Target, a DUF5666 domain-containing protein from Verrucomicrobiota: MNLIYGEIVEVEVEDGMRFGNVTVSGAMKKVSLDLVQDVKKGDKVLLCDGVAIAKSNDSQITNFGNHVLGDSR

Starting nanobody, numbered sequentially along the chain: QVQLVESGGGLVQAGGSLRLSCAASGSDKIFNTMGWYRQAPGKQREVVATSFSPDFFIYADSVKGRFTISRDNDKNTVDLQMNNLKPEDTADYYCRATDLLPGWIQIFYWGQGTQVTVSS

This is the structural model for those sequences.
Amino acid sequence: MNLIYGEIVEVEVEDGMRFGNVTVSGAMKKVSLDLVQDVKKGDKVLLCDGVAIAKSNDSQITNFGNHVLGDSR
Amino acid sequence: QVQLVESGGGLVQAGGSLRLSCAASGSDKIFNTMGWYRQAPGKQREVVATSFSPDFFIYADSVKGRFTISRDNDKNTVDLQMNNLKPEDTADYYCRATDLLPGWIQIFYWGQGTQVTVSS
Repeated sequence: MNLIYGEIVEVEVEDGMRFGNVTVSGAMKKVSLDLVQDVKKGDKVLLCDGVAIAKSNDSQITNFGNHVLGDSR
Repeated sequence: QVQLVESGGGLVQAGGSLRLSCAASGSDKIFNTMGWYRQAPGKQREVVATSFSPDFFIYADSVKGRFTISRDNDKNTVDLQMNNLKPEDTADYYCRATDLLPGWIQIFYWGQGTQVTVSS
């Protein structure tokens, strides 16, 4: 299981399934978009084994340490 | 050659439960993903749940809290426990396994499907 970030260049549909052409470390790769919603050109996605599993900009609250000041924890 | 065989489908009343099973044969490999898709009449095929490992799973929003995927790499199986079934869960359910080859070339293997009907 390999986790890496990529950036969406183009979204396409093949045989009823959504795929993305993404840049990963300077190379173009084709990845599955089955598990993510509303991705578009320019979005950064977290990839696991050629499958996008999350958008990096909004979906990682627990790993980002999202704290609300004045809230009891 | 790889074959995926689903079982466990059937007719159940709303609120009931079913357990689907999928066994892979014809290969000793551990697939990159194993998961479940479904297709209702007149609708596009959609993901239900995907397993990347025995302890990493991602679910469609519509089934979270009701369905549980499990994967056993030793038996090369993936199961789907479906609880609190609703009429909108009625569909053909397909097992899928994925190999990721060099160059990120994805090879998909599909089962024949098993029908789940949830009566109101």

All structures and binding effects here are computed rather than measured, and may be mistaken.

## Candidate 1: F57N

Binder F57, in CDR2, has no lasting contact with the target. Logged F57N. Predicted affinity for the target: improved.

N57 makes no lasting contact either, so the contacts do not explain the gain. F57N is carried forward, and this candidate becomes the parent, the design against which later substitutions are compared.

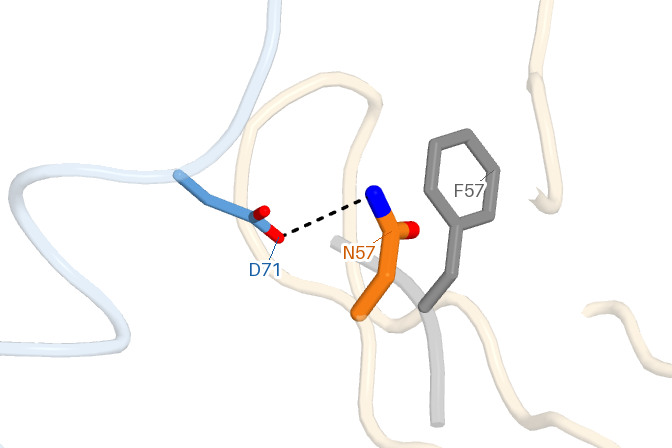
F57N near target D71, with the old side chain in gray, the new one in orange and target residues in blue. Only one of the repeated predictions is pictured each time, with dashes for its possible hydrogen bonds; a bond that most other predictions lack is treated as absent in the text.

## Candidate 2: D28N

Binder D28, in CDR1, does not engage the target. Following D28N, modelled binding is essentially unaltered.

N28 also stays out of the interface, which probably explains why removing the negative charge matters little. The parent keeps D28.

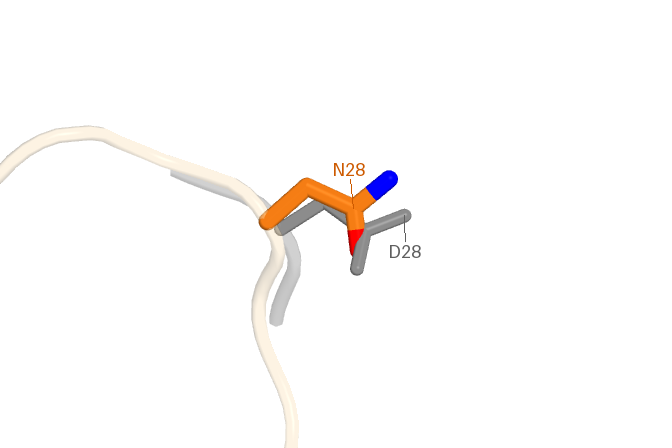
D28N, with no target residue close enough to draw.

## Candidate 3: F56V

Binder F56, in CDR2, lies against target M1, C48 and I53. For the F56V variant, binding is predicted to deteriorate sharply.

V56 touches only M1. Valine is hydrophobic but short, and apparently cannot reach the strand residues C48 and I53 as the phenyl ring does. F56 stays.

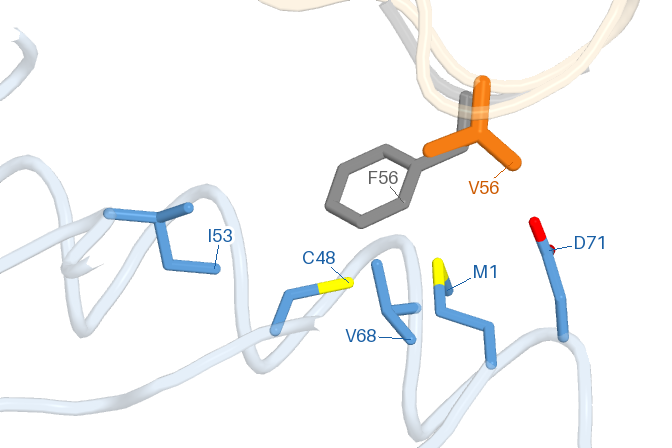
F56V with target M1, C48, I53, V68 and D71.

## Candidate 4: F56M

Methionine now replaces the same binder ring that spans target M1, C48 and I53. The F56M substitution compromises predicted affinity, though less severely than valine.

M56 holds M1 and C48 but loses I53. A long, flexible side chain seems to recover some of the reach without supplying the breadth of a ring. The parent is unchanged.

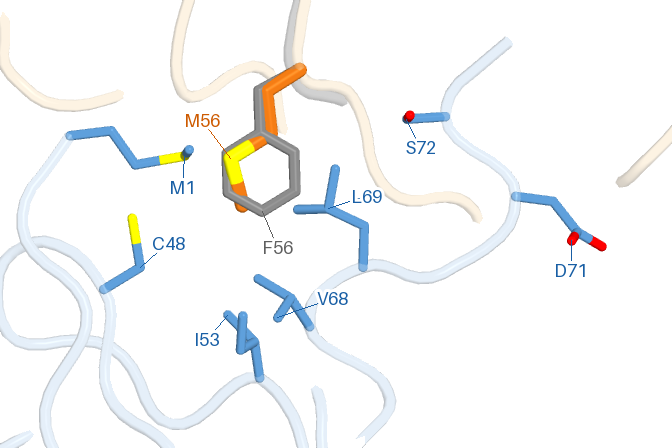
F56M with target M1, C48, I53, V68, L69, D71 and S72.

## Candidate 5: N32G

Binder N32, in CDR1, only grazes target D49. The N32G variant is compared with the parent, and its computed binding is judged far worse.

G32 has no stable target contact, but so small a loss hardly accounts for the result. Glycine may loosen CDR1 or remove support for the neighboring loops. N32 is retained.

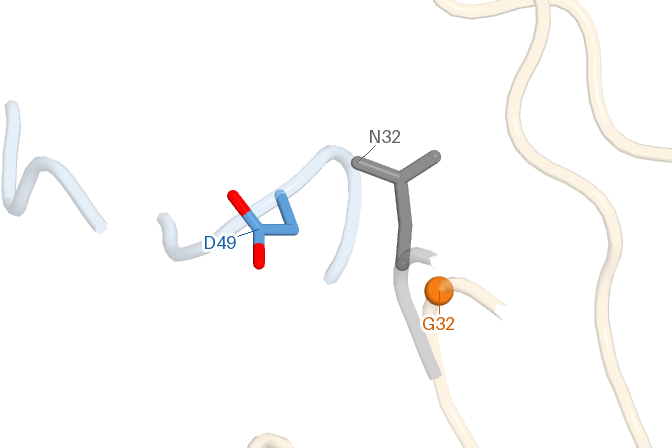
N32G with target D49.

## Candidate 6: T50I

Binder T50, in CDR2, rests against L35 in a target loop. Logged T50I. Expected affinity for the target: improved.

I50 meets the same leucine, while binder W104 loses its contact with target G50. Isoleucine keeps threonine's branched shape but trades the hydroxyl for a larger hydrocarbon group, which probably fits more snugly against L35. The new parent carries F57N and T50I.

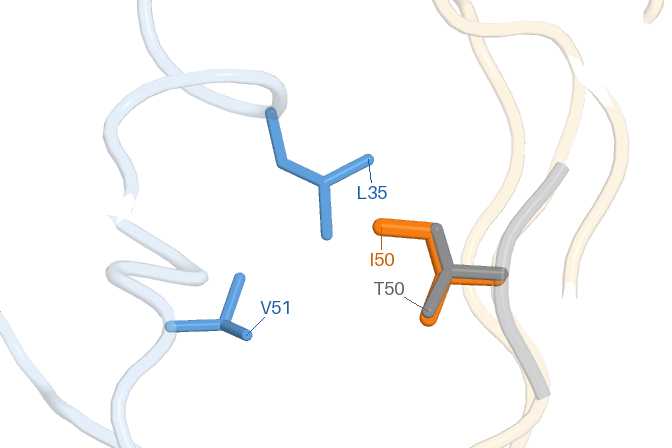
T50I with target L35 and V51.

## Candidate 7: R96N

Binder R96, in CDR3, forms a salt bridge with target D34. Following R96N, predicted binding is greatly reduced.

N96 makes no sustained contact. Asparagine is neutral and much shorter than arginine, so the likely cost is leaving the D34 carboxylate without its positive partner. R96 stays.

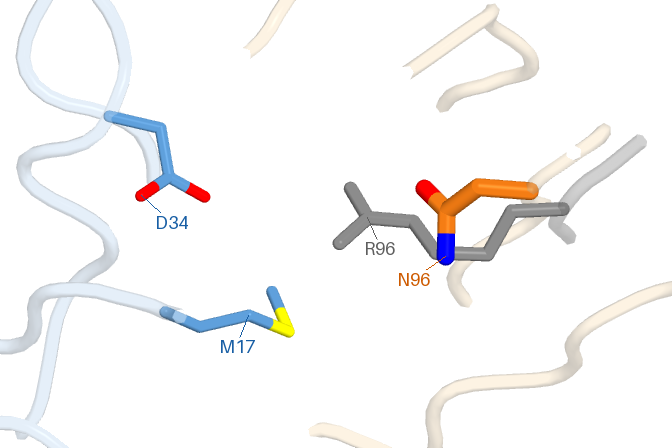
R96N with target M17 and D34.

## Candidate 8: L100P

Binder L100, in CDR3, covers the target loop at D49 and G50. For the L100P variant, modelled binding deteriorates steeply.

P100 loses both contacts and the nanobody shifts on the target. Binder W104 leaves target V24, and binder Q106 loses its hydrogen bond to the target G50 backbone, while framework R45 picks up target M17. Besides removing leucine's reach, proline restricts the backbone and may reshape CDR3. The substitution is dropped.

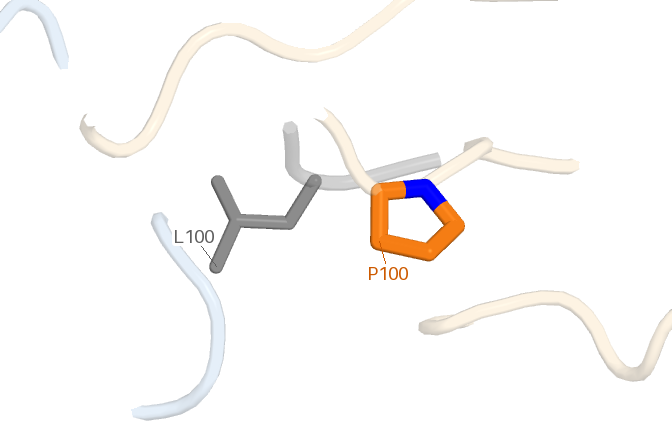
L100P, with the old binder laid onto the new pose and no target residue close enough to draw.

## Candidate 9: R96H

Histidine is tried in place of binder R96, the salt-bridge partner of target D34. The R96H substitution severely compromises computed affinity.

H96 merely brushes target M17, and the bridge is gone. Histidine is shorter and mostly uncharged at neutral pH, so it probably fails to pair with D34 for the same reasons as asparagine. The parent keeps its arginine.

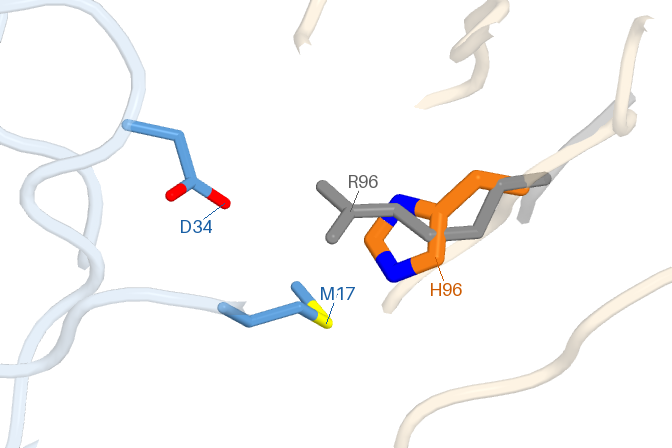
R96H with target M17 and D34.

## Candidate 10: F108M

Binder F108, in CDR3, sits against the target strand residues M17 and F19. Set beside the parent, the F108M variant is judged about equivalent in predicted binding.

M108 keeps F19 but not M17, and binder W104 regains target G50. A flexible hydrophobic side chain appears sufficient here, perhaps because framework W110 also covers target M17. With no clear gain, F108 stays.

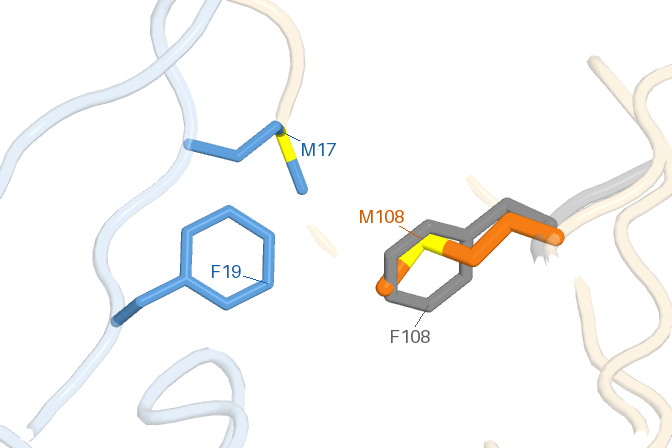
F108M with target M17 and F19.

## Candidate 11: F52Y

Binder F52, in CDR2, nestles among target L35, C48, V51 and I53. Logged F52Y. Predicted affinity for the target: much worsened.

The variant cannot be placed reliably on the target, so its contacts are unknown. Tyrosine adds only a hydroxyl, and a plausible inference is that this nonpolar patch offers that group neither room nor a hydrogen-bond partner. F52 is kept.

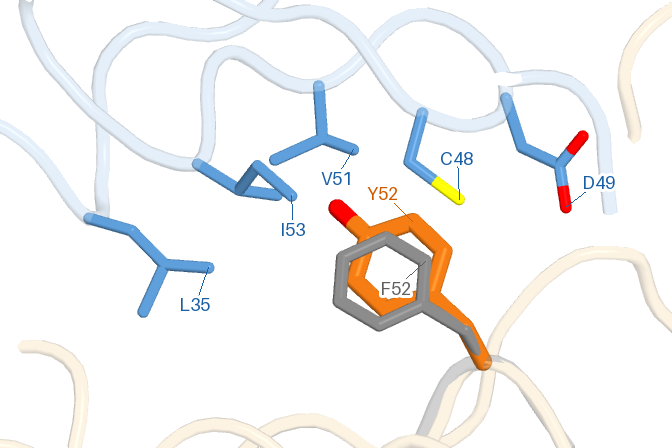
F52Y laid onto the earlier design's pose, with target L35, C48, D49, V51 and I53.

## Candidate 12: F52L

Leucine takes the place of the binder ring that contacts target L35, C48, V51 and I53. Following F52L, modelled binding is strongly reduced.

L52 retains only C48. Binder F56 loses target C48 and binder V47 loses target D34, although binder W104 gains target G50. Hydrophobicity alone seems insufficient: taken with the tyrosine result, this suggests a close fit to the size and shape of phenylalanine. The parent stands.

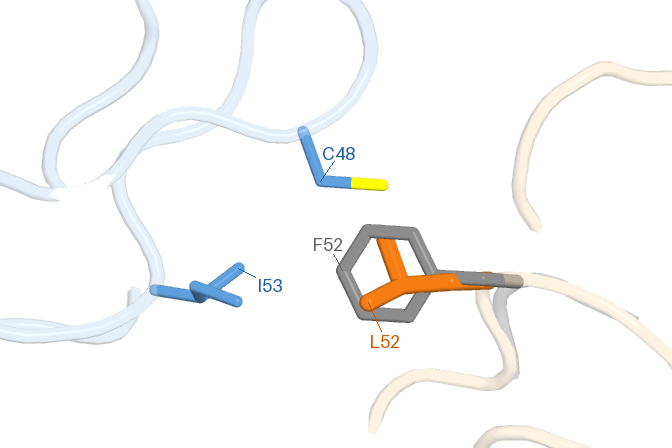
F52L, with the old binder laid onto the new pose, beside target C48 and I53.

## Candidate 13: L100Q

This substitution returns to binder L100, which lies over target D49 and G50. For the L100Q variant, binding is expected to deteriorate markedly.

Q100 only skims those two residues. Glutamine lacks proline's backbone restriction, so the two results together suggest that leucine's nonpolar bulk matters in itself, even beside an acidic residue. L100 stays.

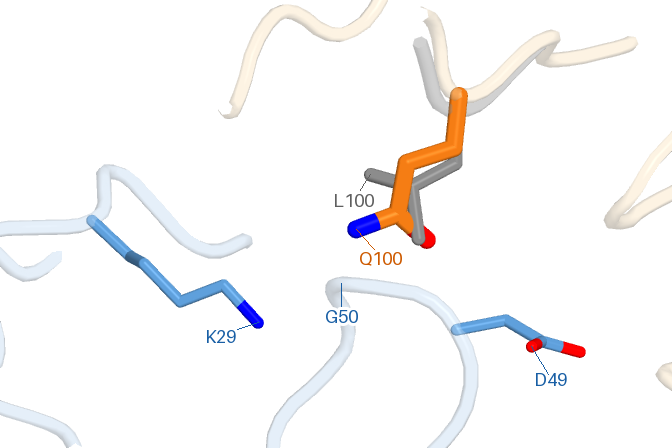
L100Q, with the old binder laid onto the new pose, beside target K29, D49 and G50.

## Candidate 14: F56I

Isoleucine replaces binder F56 and its contacts with target M1, C48 and I53. The F56I substitution lowers predicted affinity.

I56 reaches only M1, while binder F52 gains target D49. The penalty is milder than with valine despite the same remaining partner, perhaps owing to the extra bulk. All three nonaromatic replacements lose I53, suggesting that the ring is what spans this surface. F56 is retained.

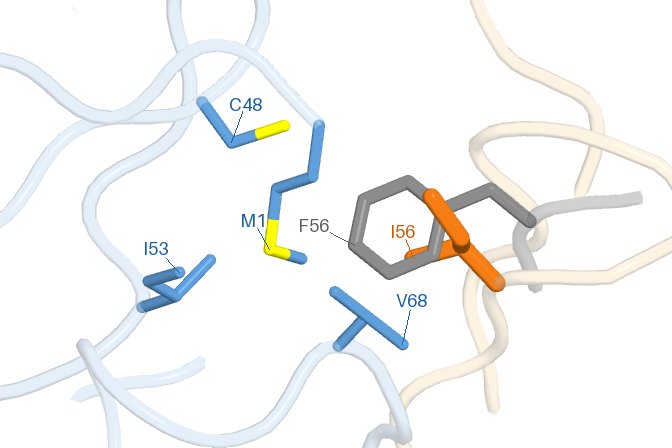
F56I with target M1, C48, I53 and V68.

## Candidate 15: R96T

Threonine is placed at binder position 96, where arginine pairs with target D34. Against the parent, the computed binding of the R96T variant is judged much worse.

T96 has no persistent contact. Binder W104 and Q106 both gain close contact with target G50, but this does not make up the loss. As with asparagine and histidine, the missing length and positive charge are the likely cause. R96 remains.

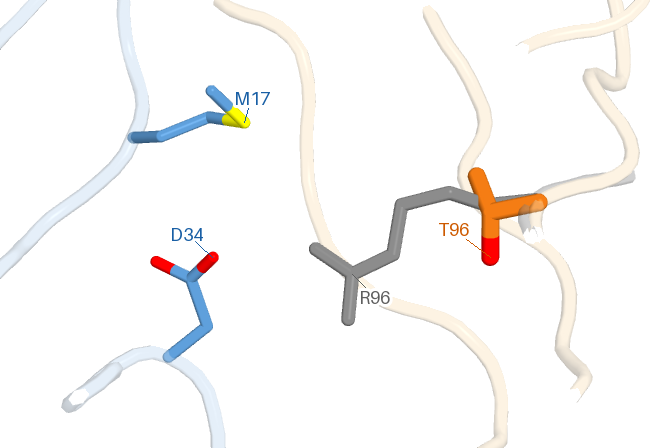
R96T with target M17 and D34.

## Candidate 16: T33G

Binder T33, in CDR1, has only a glancing contact with target V51. Logged T33G. Modelled affinity for the target: greatly worsened.

G33 no longer engages the target, while binder F56 gains target V68 and binder W104 gains target G50. These changes do not explain so large a drop. As at position 32, glycine may remove structural support at the end of CDR1. T33 is kept.

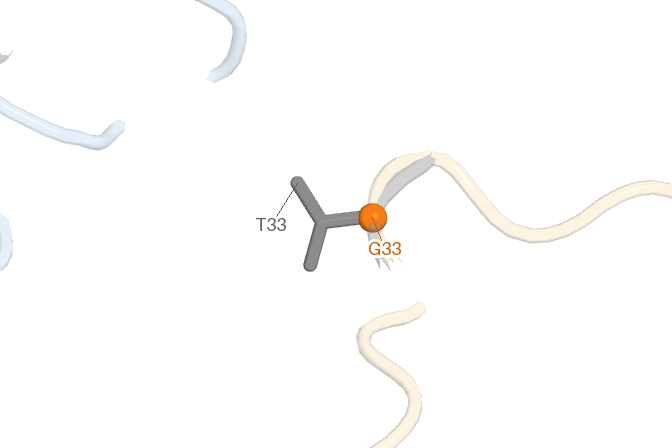
T33G, with the old binder laid onto the new pose and no target residue close enough to draw.

## Candidate 17: G103F

Binder G103, in CDR3, lightly touches target K29. Following G103F, predicted binding is reduced.

The new ring finds no lasting partner on the target. Glycine may permit a backbone turn that positions the adjacent binder W104, though the contacts do not establish this. G103 stays.

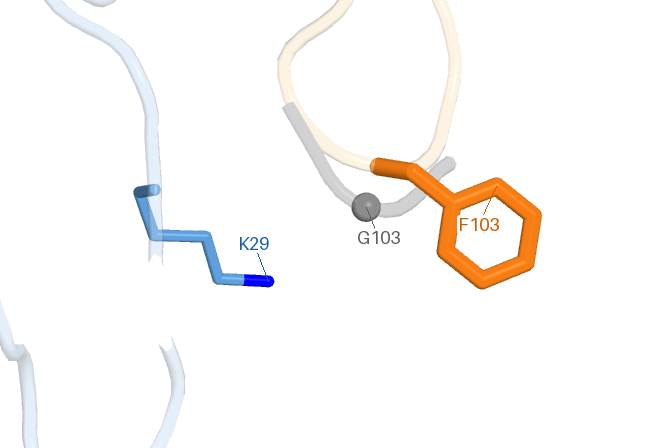
G103F with target K29.

## Candidate 18: I50V

Binder I50, inherited from candidate 6, leans on target L35. For the I50V variant, binding is predicted to deteriorate.

V50 still contacts L35, and framework R45 gains target M17. Valine is nonpolar but about the size of the original threonine, so isoleucine's advantage over both probably owes something to its extra carbon filling the space beside L35. I50 is retained.

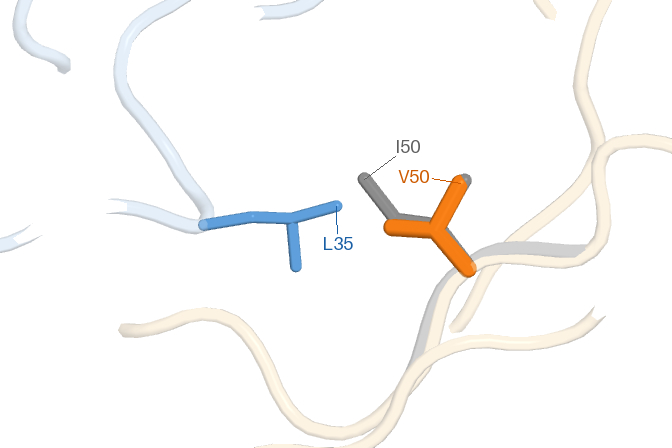
I50V, with the old binder laid onto the new pose, beside target L35.

## Overall best design

Candidate 6, carrying F57N and T50I, is the best design. It is predicted to bind far better than the starting nanobody, with moderate confidence in the modelled interface.

Final sequence: QVQLVESGGGLVQAGGSLRLSCAASGSDKIFNTMGWYRQAPGKQREVVAISFSPDFNIYADSVKGRFTISRDNDKNTVDLQMNNLKPEDTADYYCRATDLLPGWIQIFYWGQGTQVTVSS

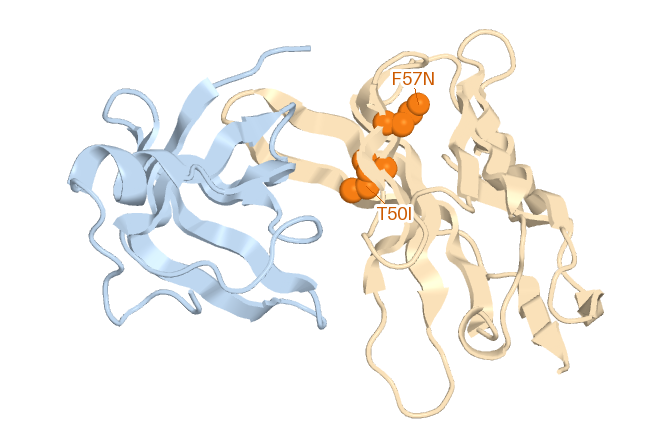
The whole final complex, with the target in pale blue, the binder in pale orange and the side chains that differ from the start as orange spheres.

## What the target wants

The predictions favor close hydrophobic coverage of target L35, C48, V51 and I53. Phenylalanine is preferred at binder position 52, where both tyrosine and leucine are costly, and at 56, where smaller or more flexible side chains lose reach. Isoleucine at binder position 50 suits target L35 better than threonine or valine. Nearby, asparagine is favored over phenylalanine at binder position 57, for reasons the contacts leave open.

Target D34 calls for a long, positively charged partner, supplied by binder R96, and the target loop at D49 and G50 favors leucine at binder position 100. Target M17 and F19 appear more forgiving, with phenylalanine and methionine about equal at binder position 108.

Other binder residues contribute in the model but are untested by substitution. W104 lies across target I4, V24, K29, V31 and L47. Y37 hydrogen-bonds to target D34, and Q106 to the target G50 backbone. V47 and I58 help enclose target L35, and W110 covers target M17.

The predictions argue against short, neutral residues at binder position 96, proline or glutamine at 100, phenylalanine at 103, and glycine at 32 or 33. Those CDR1 positions hardly touch the target, so sparse contact alone does not make a residue safe to change.